The surface this binder covers on Exosporium protein C, from Bacillota, is made mostly of β-strands, with a short loop at one side. It offers charged arginines, a few aromatic rings and backbone groups available for hydrogen bonding. The binder is a 63-residue miniprotein with a helix and three strands. Every structure and outcome here is computed, and nothing about binding has been measured.

Target sequence: MALINYNRSILTNLRNGVSIPVTSTPRRIMEFGLFIDNPVNFVELLTTVGWDVTNVELRSNQPNQPTLQIEVRMDGTTVGSTTQESISNNEDEPLEMTTKFQTVLTNVSAGHHVFQVFVSNTQPEQGDITISGPANVSGKLIRNS

Starting binder: SELVRRGEQFIRDEAPLMPLHPQIDRIEFKLSRETHDDEEDESLSMSFYDAAGRPIGYQWLPL

The predicted pose of the binder on its target:
Amino acid sequence: MALINYNRSILTNLRNGVSIPVTSTPRRIMEFGLFIDNPVNFVELLTTVGWDVTNVELRSNQPNQPTLQIEVRMDGTTVGSTTQESISNNEDEPLEMTTKFQTVLTNVSAGHHVFQVFVSNTQPEQGDITISGPANVSGKLIRNS
Amino acid sequence: SELVRRGEQFIRDEAPLMPLHPQIDRIEFKLSRETHDDEEDESLSMSFYDAAGRPIGYQWLPL
């Protein structure tokens, strides 16, 4: 296998390198373009988003878990996604988490494609989400032979 | 501006490491402002073209 093309978007490599509020409205935080030479080759995307939670609200008889949704879009279409629940229910403690996932695409048409990372807080009434880093995304075009 | 300086740094320090860098003939810059939840977001886009005018790379830098 050979790496044919590569690009990335680096918001920050550092914990607390940025401070981006996340609401229920999806927000684009990273974007780059990658040229695809042939649909027989595949694209590997690696997404890393560091985030924290503050102001967690307790609900009667169940814990609050603010939830981050992360989408990877290619030319405006979602091609990868994940949701991550926070790992603490304590409203008095900020929590710091890093979510990382891979997206593998086959049969992507030849030409230039734009990849975007969008974030949203799917449970905004349960607490505040901030993107604090690290935050980066990379795309590799890989020839299978 | 800060975005322009970061864009120039990318072109100087990072773009040469892209596999298709030798094919770049023209770079177009675009400064944009967008509103998200009543806040203005500034960004810089850089579009990379080959000699035939084909897009071969793209970078986006938020403020």
């Amino acid at each position: 296998m050979a790496l044919i093309n590569y690009n990335r978007s680096i918001l920050t490599n550092l914990r607390n390198g940025v401070s981006i509020p996340v609401t229920s409205t999806p927000r684009r935080i990273m974007e780059f373009g990658l040229f695809i030479d042939n649909p027989v080759n595949f694209v590997e995307l690696l997404t890393t988003v560091g985030w924290d939670v503050t102001n967690v609200e307790l609900r009667s008889n169940q814990p609050n878990q603010p939830t981050l949704q992360i989408e990877v879009r290619m030319d405006g279409t979602t091609v990868g996604s994940t949701t991550q629940e926070s790992i603490s229910n304590n409203e008095d403690e900020p929590l710091e988490m890093t979510t990382k996932f891979q997206t593998v695409l086959t049969n992507v048409s030849a030409g230039h494609h734009v990849f975007q990372v969008f974030v949203s807080n799917t449970q905004p009434e349960q607490g505040d989400i901030t993107i604090s880093g690290p935050a980066n995304v990379s795309g590799k075009l890989i020839r299978n032979s | 501006s800060e975005l322009v300086r970061r864009g120039e740094q990318f072109i100087r320090d990072e773009a040469p490491l892209m596999p298709l860098h030798p094919q770049i003939d023209r770079i177009e810059f675009k400064l944009s402002r967008e509103t998200h939840d009543d806040e203005e977001d500034e960004s810089l886009s850089m579009s990379f073209y080959d000699a035939a005018g084909r897009p071969i790379g793209y970078q986006w830098l938020p403020l």

At the start, the binder's third strand lies along the target, with Tyr58 pairing backbone to backbone with target Gly33 and Trp60 resting across target Arg28 to Glu31. Binder Glu14, Glu34 and Asp41 form salt bridges with target Arg8, Arg28 and Arg27, respectively. Each round mutates the best binder so far, called the parent, and is judged against it.

What does F10M+E14L+D41E do to the starting design? It comes out behind in the prediction. In the binder's helix, Met10 loses the phenylalanine's faint touch on target Arg8, and uncharged Leu14 gives up the salt bridge to the same arginine. Binder Glu41 still pairs with target Arg27. The helix finds other contacts, but the following loop loses some of its own. The missing salt bridge is a plausible cause, though it is not tested alone here.

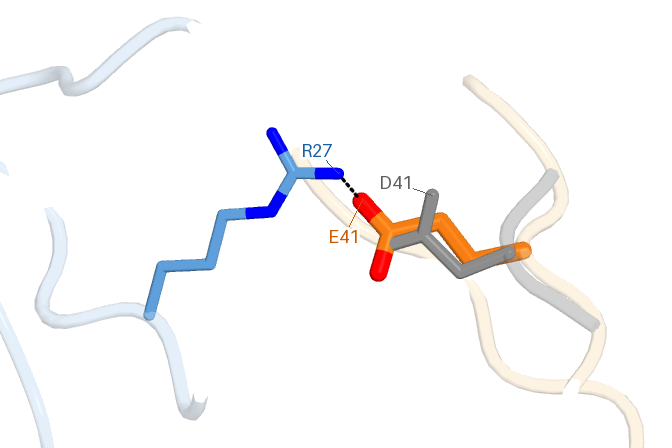
D41E beside target Arg27, with the old side chain in gray, the new one in orange and the target in blue. Dashes in these pictures mark polar contacts in a single prediction; the text counts only contacts that most of the models share.

How does P19S+D37E+R54K, all in the binder's loops, fare? Predicted binding is reduced. Ser19 replaces proline's packing against target Tyr6 with hydrogen bonds to its backbone. Glu37 reaches target Thr25 as well as Thr23, and Lys54 lies against target Phe35 as the arginine did. Binder Leu20 leaves that ring, but with several contacts gained, the contacts give no clear explanation.

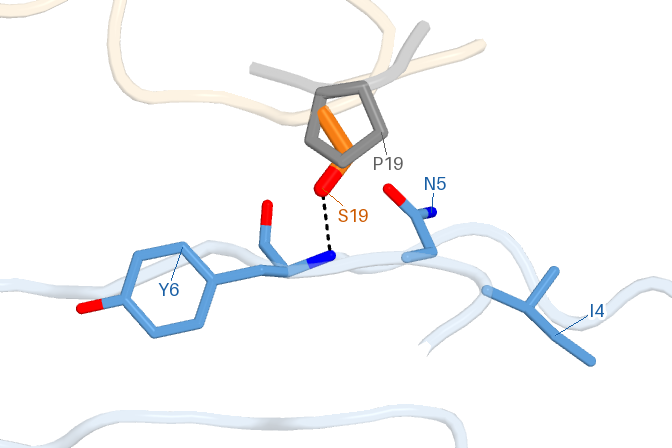
P19S with target Ile4, Asn5 and Tyr6.

What about E14L+Q59V? The modelled interaction gets much weaker, and the binder can no longer be placed reliably on the target. In the parent, Glu14 pairs with target Arg8, while Gln59 on the third strand hydrogen bonds to target Asn7 and the Arg8 backbone. Leucine and valine side chains can do neither job, so this polar patch probably loses two partners at once.

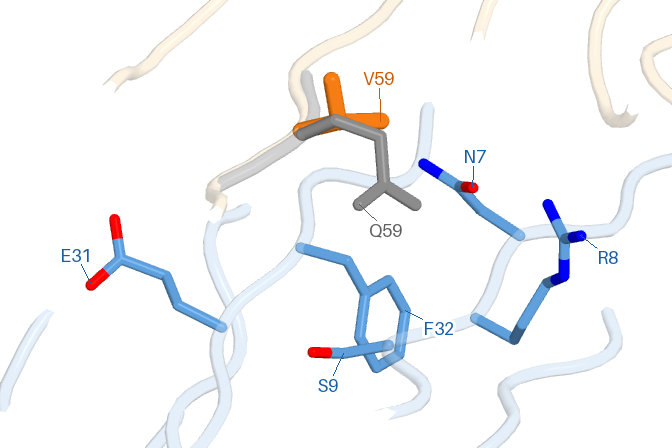
Q59V with target Asn7, Arg8, Ser9, Glu31 and Phe32.

Does F48M, on the binder's second strand, make a difference? It falls behind the parent in the prediction. Neither side chain keeps up a contact with the target, so the effect is presumably indirect, through the binder's own packing. Binder His36 gains hydrogen bonds to the target backbone, while binder Leu20 slips off target Phe35.

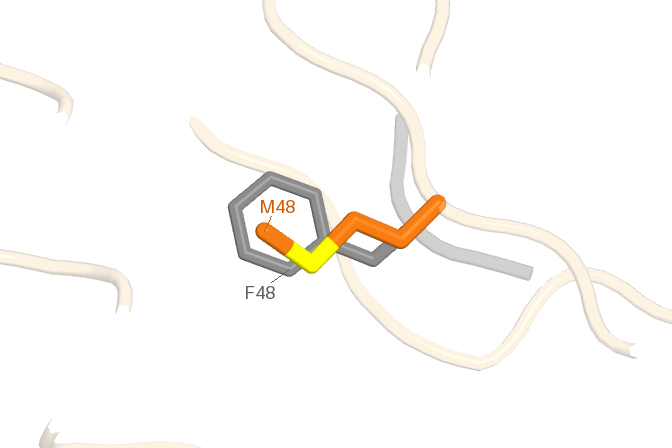
F48M, with no target residue near enough to draw.

And F10W, in the helix? Predicted binding is improved, and this becomes the parent. Phenylalanine only brushes target Arg8, and the larger tryptophan brushes both Asn7 and Arg8. The firmer gains lie elsewhere: binder Met18 settles against target Asn7, and binder His36 hydrogen bonds to the backbone of target Thr25 and Pro26. The bigger ring may adjust how the binder sits, here without dislodging its Leu20.

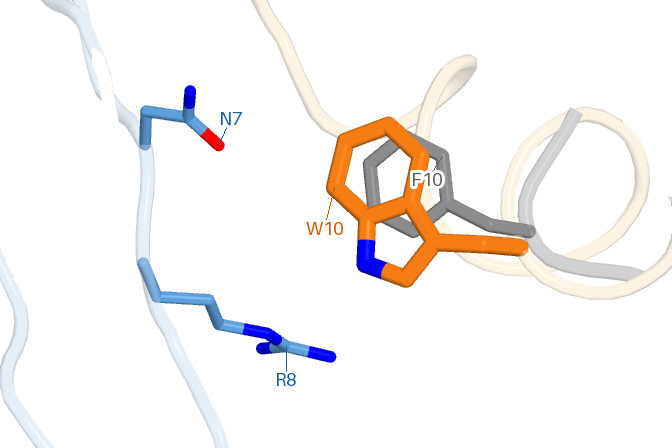
F10W beside target Asn7 and Arg8.

What happens with D37K+Y58S+Q59L? The design lands far behind in the prediction. Binder Ser58 preserves the backbone pairing with target Gly33, but loses tyrosine's hydrogen bond to target Glu31 and its broad packing, which extends to His112 and Val114. Leu59 cannot replace glutamine's hydrogen bonds and only grazes target Asn7. Lys37 loses aspartate's hold on target Thr23 and Thr25. Backbone pairing alone seems unable to make up for these side chains.

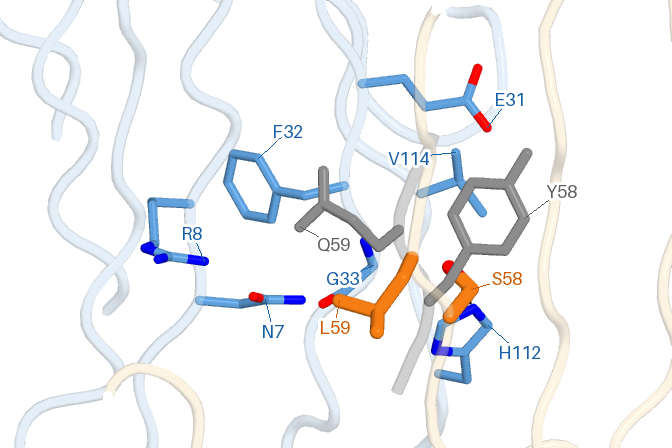
Y58S+Q59L among target Asn7, Arg8, Glu31, Phe32, Gly33, His112 and Val114.

Where does M18S+D37M+Y58F leave the design? Predicted binding is sharply reduced. Binder Phe58 still lies against target Glu31 and Phe32, but has no hydroxyl to bond with the glutamate and no longer reaches target His112 or Val114. Met37 offers only packing, against target Pro21 and Thr23, where aspartate made hydrogen bonds. The small Ser18 loses methionine's contact with target Asn7. Any of the three could contribute.

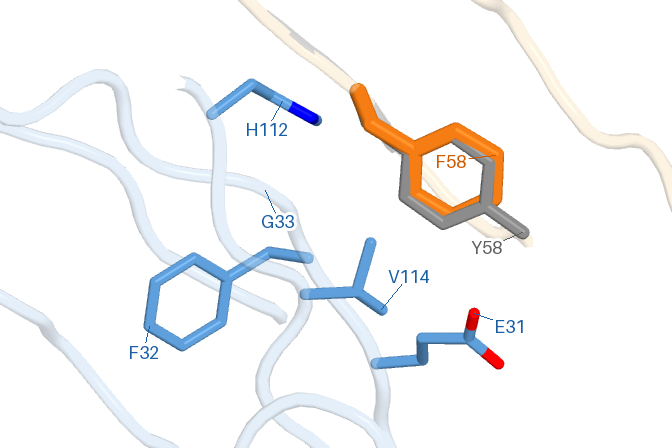
Y58F with target Glu31, Phe32, Gly33, His112 and Val114.

How does the interface respond to P22D+H36D+P55L? The modelled interaction gets far weaker. Binder position 22 stays clear of the target, and Leu55 leans on target His112 just as proline does. On the first strand, however, Asp36 loses histidine's packing against target Thr25 and Arg27 and its backbone hydrogen bonds, and neighboring Asp37 lets go of target Thr23. Aspartate lacks both a ring and a side-chain hydrogen bond donor, which may make it a poor partner for this loop.

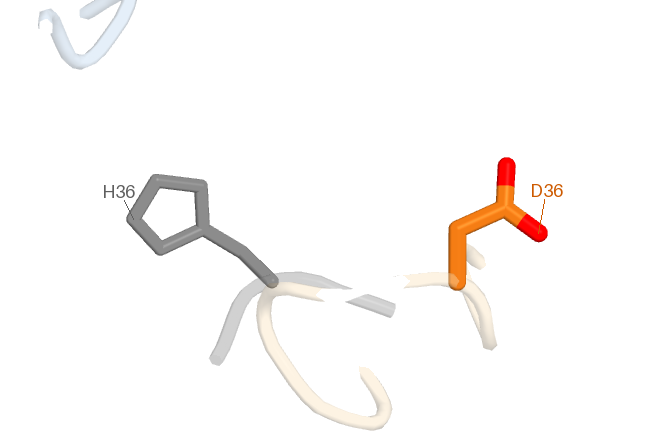
H36D, with the old binder overlaid on the new pose.

What comes of H36E+Q59R? It finishes far behind in the prediction, with no dependable bound arrangement to inspect. The parent uses His36 to hold the target's loop and Gln59 to bond with target Asn7 and Arg8. Glutamate may share aspartate's shortcomings at position 36, and arginine would bring a positive charge near target Arg8, but both explanations are conjecture.

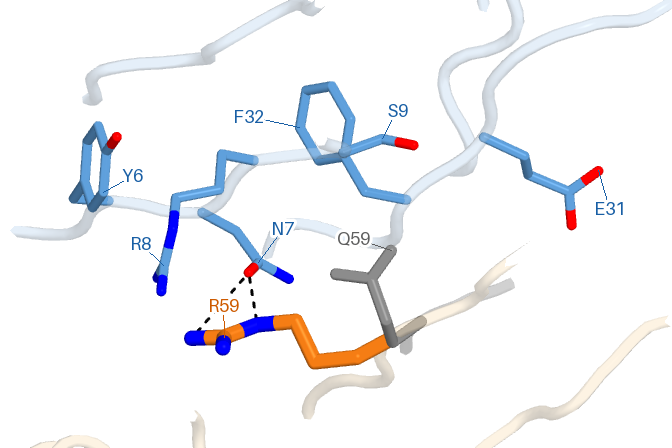
Q59R with target Tyr6, Asn7, Arg8, Ser9, Glu31 and Phe32.

How about P19L+D37G+P55L in the loops? Predicted binding is greatly reduced. Binder Pro19 nestles against target Ile4, Asn5 and Tyr6, whereas Leu19 merely skims Asn7, and binder Leu20 loses its packing too. Proline's rigid ring may be shaping this loop. Gly37 has no side chain to bond with the target's threonines, while Leu55 keeps its contact with target His112. A new salt bridge from binder Glu39 to target Arg27 does not compensate.

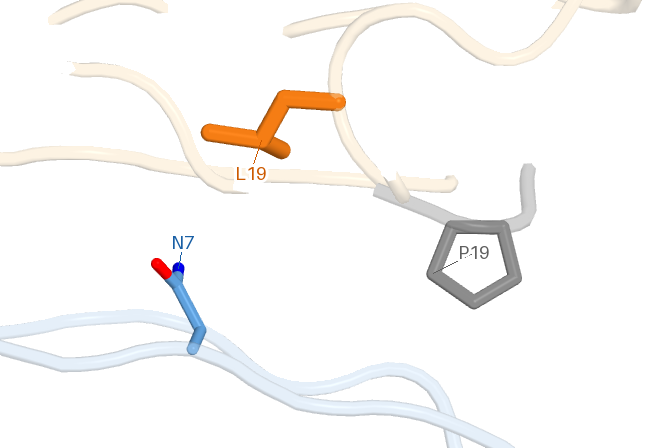
P19L near target Asn7, with the old binder overlaid on the new pose.

What does E14H do on its own? The modelled interaction gets much weaker. The helix loses its salt bridge to target Arg8, and histidine, usually neutral, finds no lasting contact in its place. Binder Leu17 and Met18 engage that arginine instead, while binder Pro19 comes away from target Asn5 and Tyr6. As a single mutation, this is good evidence that Glu14 matters, perhaps because the charge pair also positions the adjoining loop.

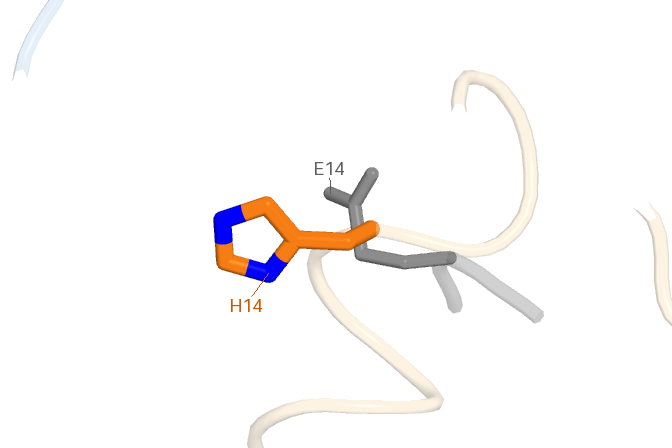
E14H, with the old binder overlaid on the new pose.

Which way does Q9R+L17A+P55L move the design? It comes out ahead in the prediction, and all three mutations join F10W in the parent. At the end of the helix, Leu17 only grazes target Tyr6 and Arg8, whereas Ala17 sits against the Tyr6 ring, possibly because a smaller side chain allows a closer approach. Leu55 retains proline's contact with target His112, and binder position 9 has no sustained contact before or after. The credit cannot be assigned to any one mutation.

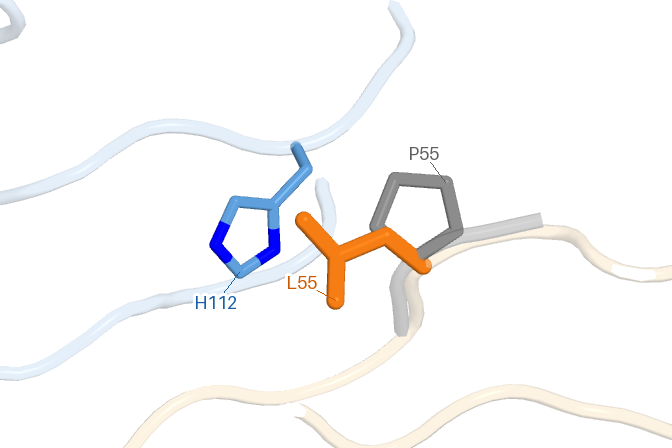
P55L beside target His112.

What follows from A17K+E42L? Predicted binding is reduced. Lys17 gives up alanine's fit against target Tyr6 and puts a positive charge close to target Arg8, and binder Met18 loses touch with target Asn7. Position 42, on the binder's second strand, stays out of the interface either way. Repulsion is the likeliest reading, although E42L could act indirectly.

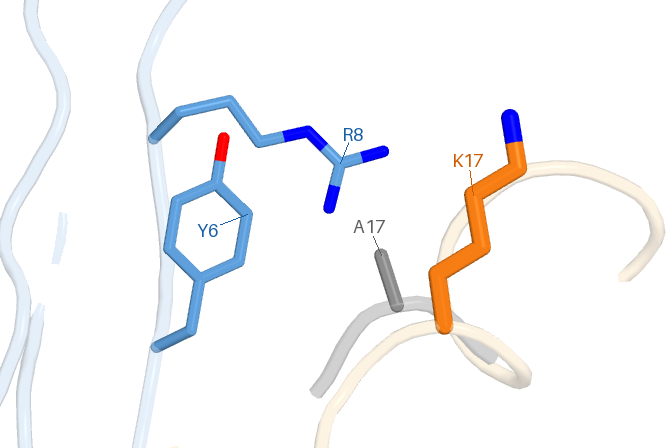
A17K with target Tyr6 and Arg8.

How does E14Q+P19A compare with the parent? It drops far behind in the prediction. Gln14 still hydrogen bonds to target Arg8, but without the attraction of opposite charges. Ala19 loses proline's contacts with target Ile4, Asn5 and Tyr6, and binder Met18 and Leu20 lift off with it. This fits the idea that the salt bridge and the proline help seat this side of the binder.

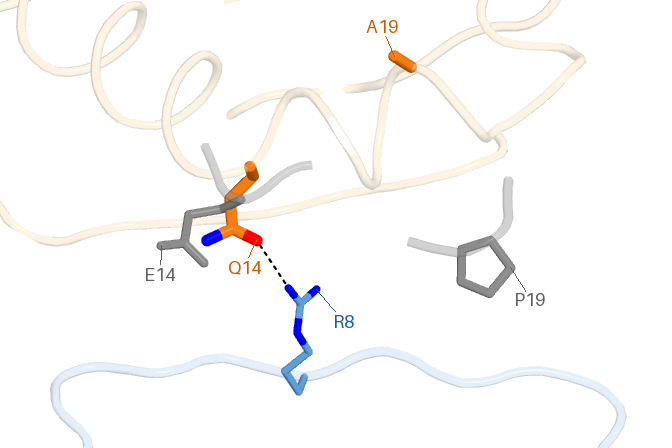
E14Q+P19A with target Arg8, the old binder overlaid on the new pose.

And what of D37E+D41E+R54G? Predicted binding is essentially unchanged, so the parent stays. Glu37 keeps the hydrogen bonds to target Thr23 and Thr25, and Glu41 keeps the salt bridge to target Arg27, suggesting that either acid can serve. Gly54 gives up arginine's contact with target Phe35, and binder His36 loses its hydrogen bonds to the target backbone. Those losses are either cheap or offset by the other changes.

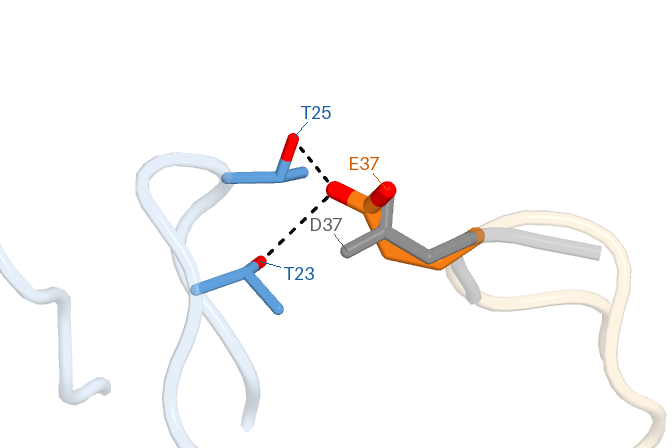
D37E with target Thr23 and Thr25.

What is the effect of M46I+F48M on the second strand? The modelled interaction gets stronger, and both mutations are kept. Neither position holds a contact with the target before or after, and binder Arg54 even leaves target Phe35, so the contacts do not explain the gain. Isoleucine favors β-strands and may steady the binder's fold. F48M alone came out behind on an earlier parent, so its effect may depend on its surroundings, or M46I may outweigh it.

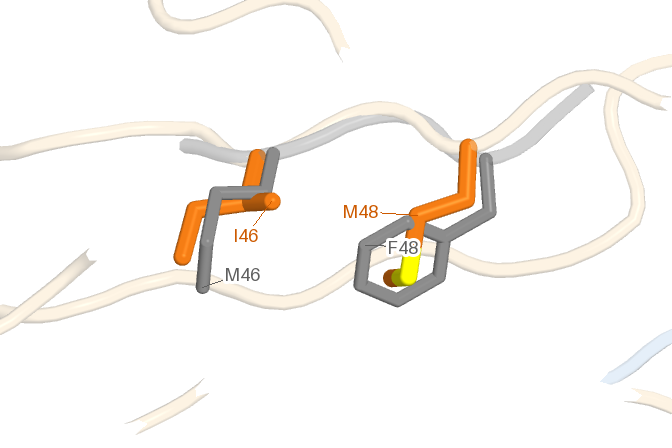
M46I+F48M, with no target residue near enough to draw.

The best design overall carries Q9R+F10W+L17A+M46I+F48M+P55L. It comes out far ahead of the start in the prediction, and its interface is modelled with confidence.

Final binder: SELVRRGERWIRDEAPAMPLHPQIDRIEFKLSRETHDDEEDESLSISMYDAAGRLIGYQWLPL

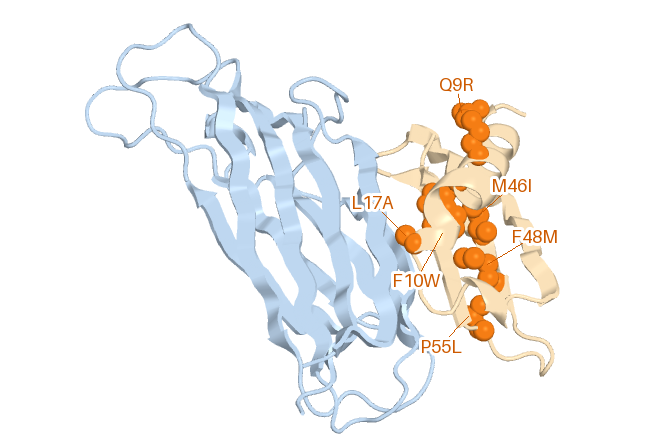
The whole final complex, with the target in pale blue, the binder in pale orange and the side chains that differ from the start as orange spheres.

Against this target, the predictions favor a binder strand that pairs with target Gly33 and carries Tyr58 for packing and a hydrogen bond, Gln59 for polar contact, and Trp60 and Pro62 for further packing. They also favor acids facing the target's arginines, most clearly Glu14 opposite Arg8, along with Glu34 opposite Arg28 and either acid at 41 opposite Arg27. Binder Glu34, Trp60 and Pro62 are never mutated, so their roles rest on contacts alone.

The target's threonine loop is best matched by histidine at binder position 36 and an acid at 37. The stretch around target Tyr6 suits a small residue at binder position 17 followed by Met18, Pro19 and Leu20, with Trp10 helping from the helix. The predictions argue against removing the charge at 14, placing a positive charge beside target Arg8, or replacing binder Pro19, His36, Tyr58 or Gln59, though most of that evidence comes from combined mutations.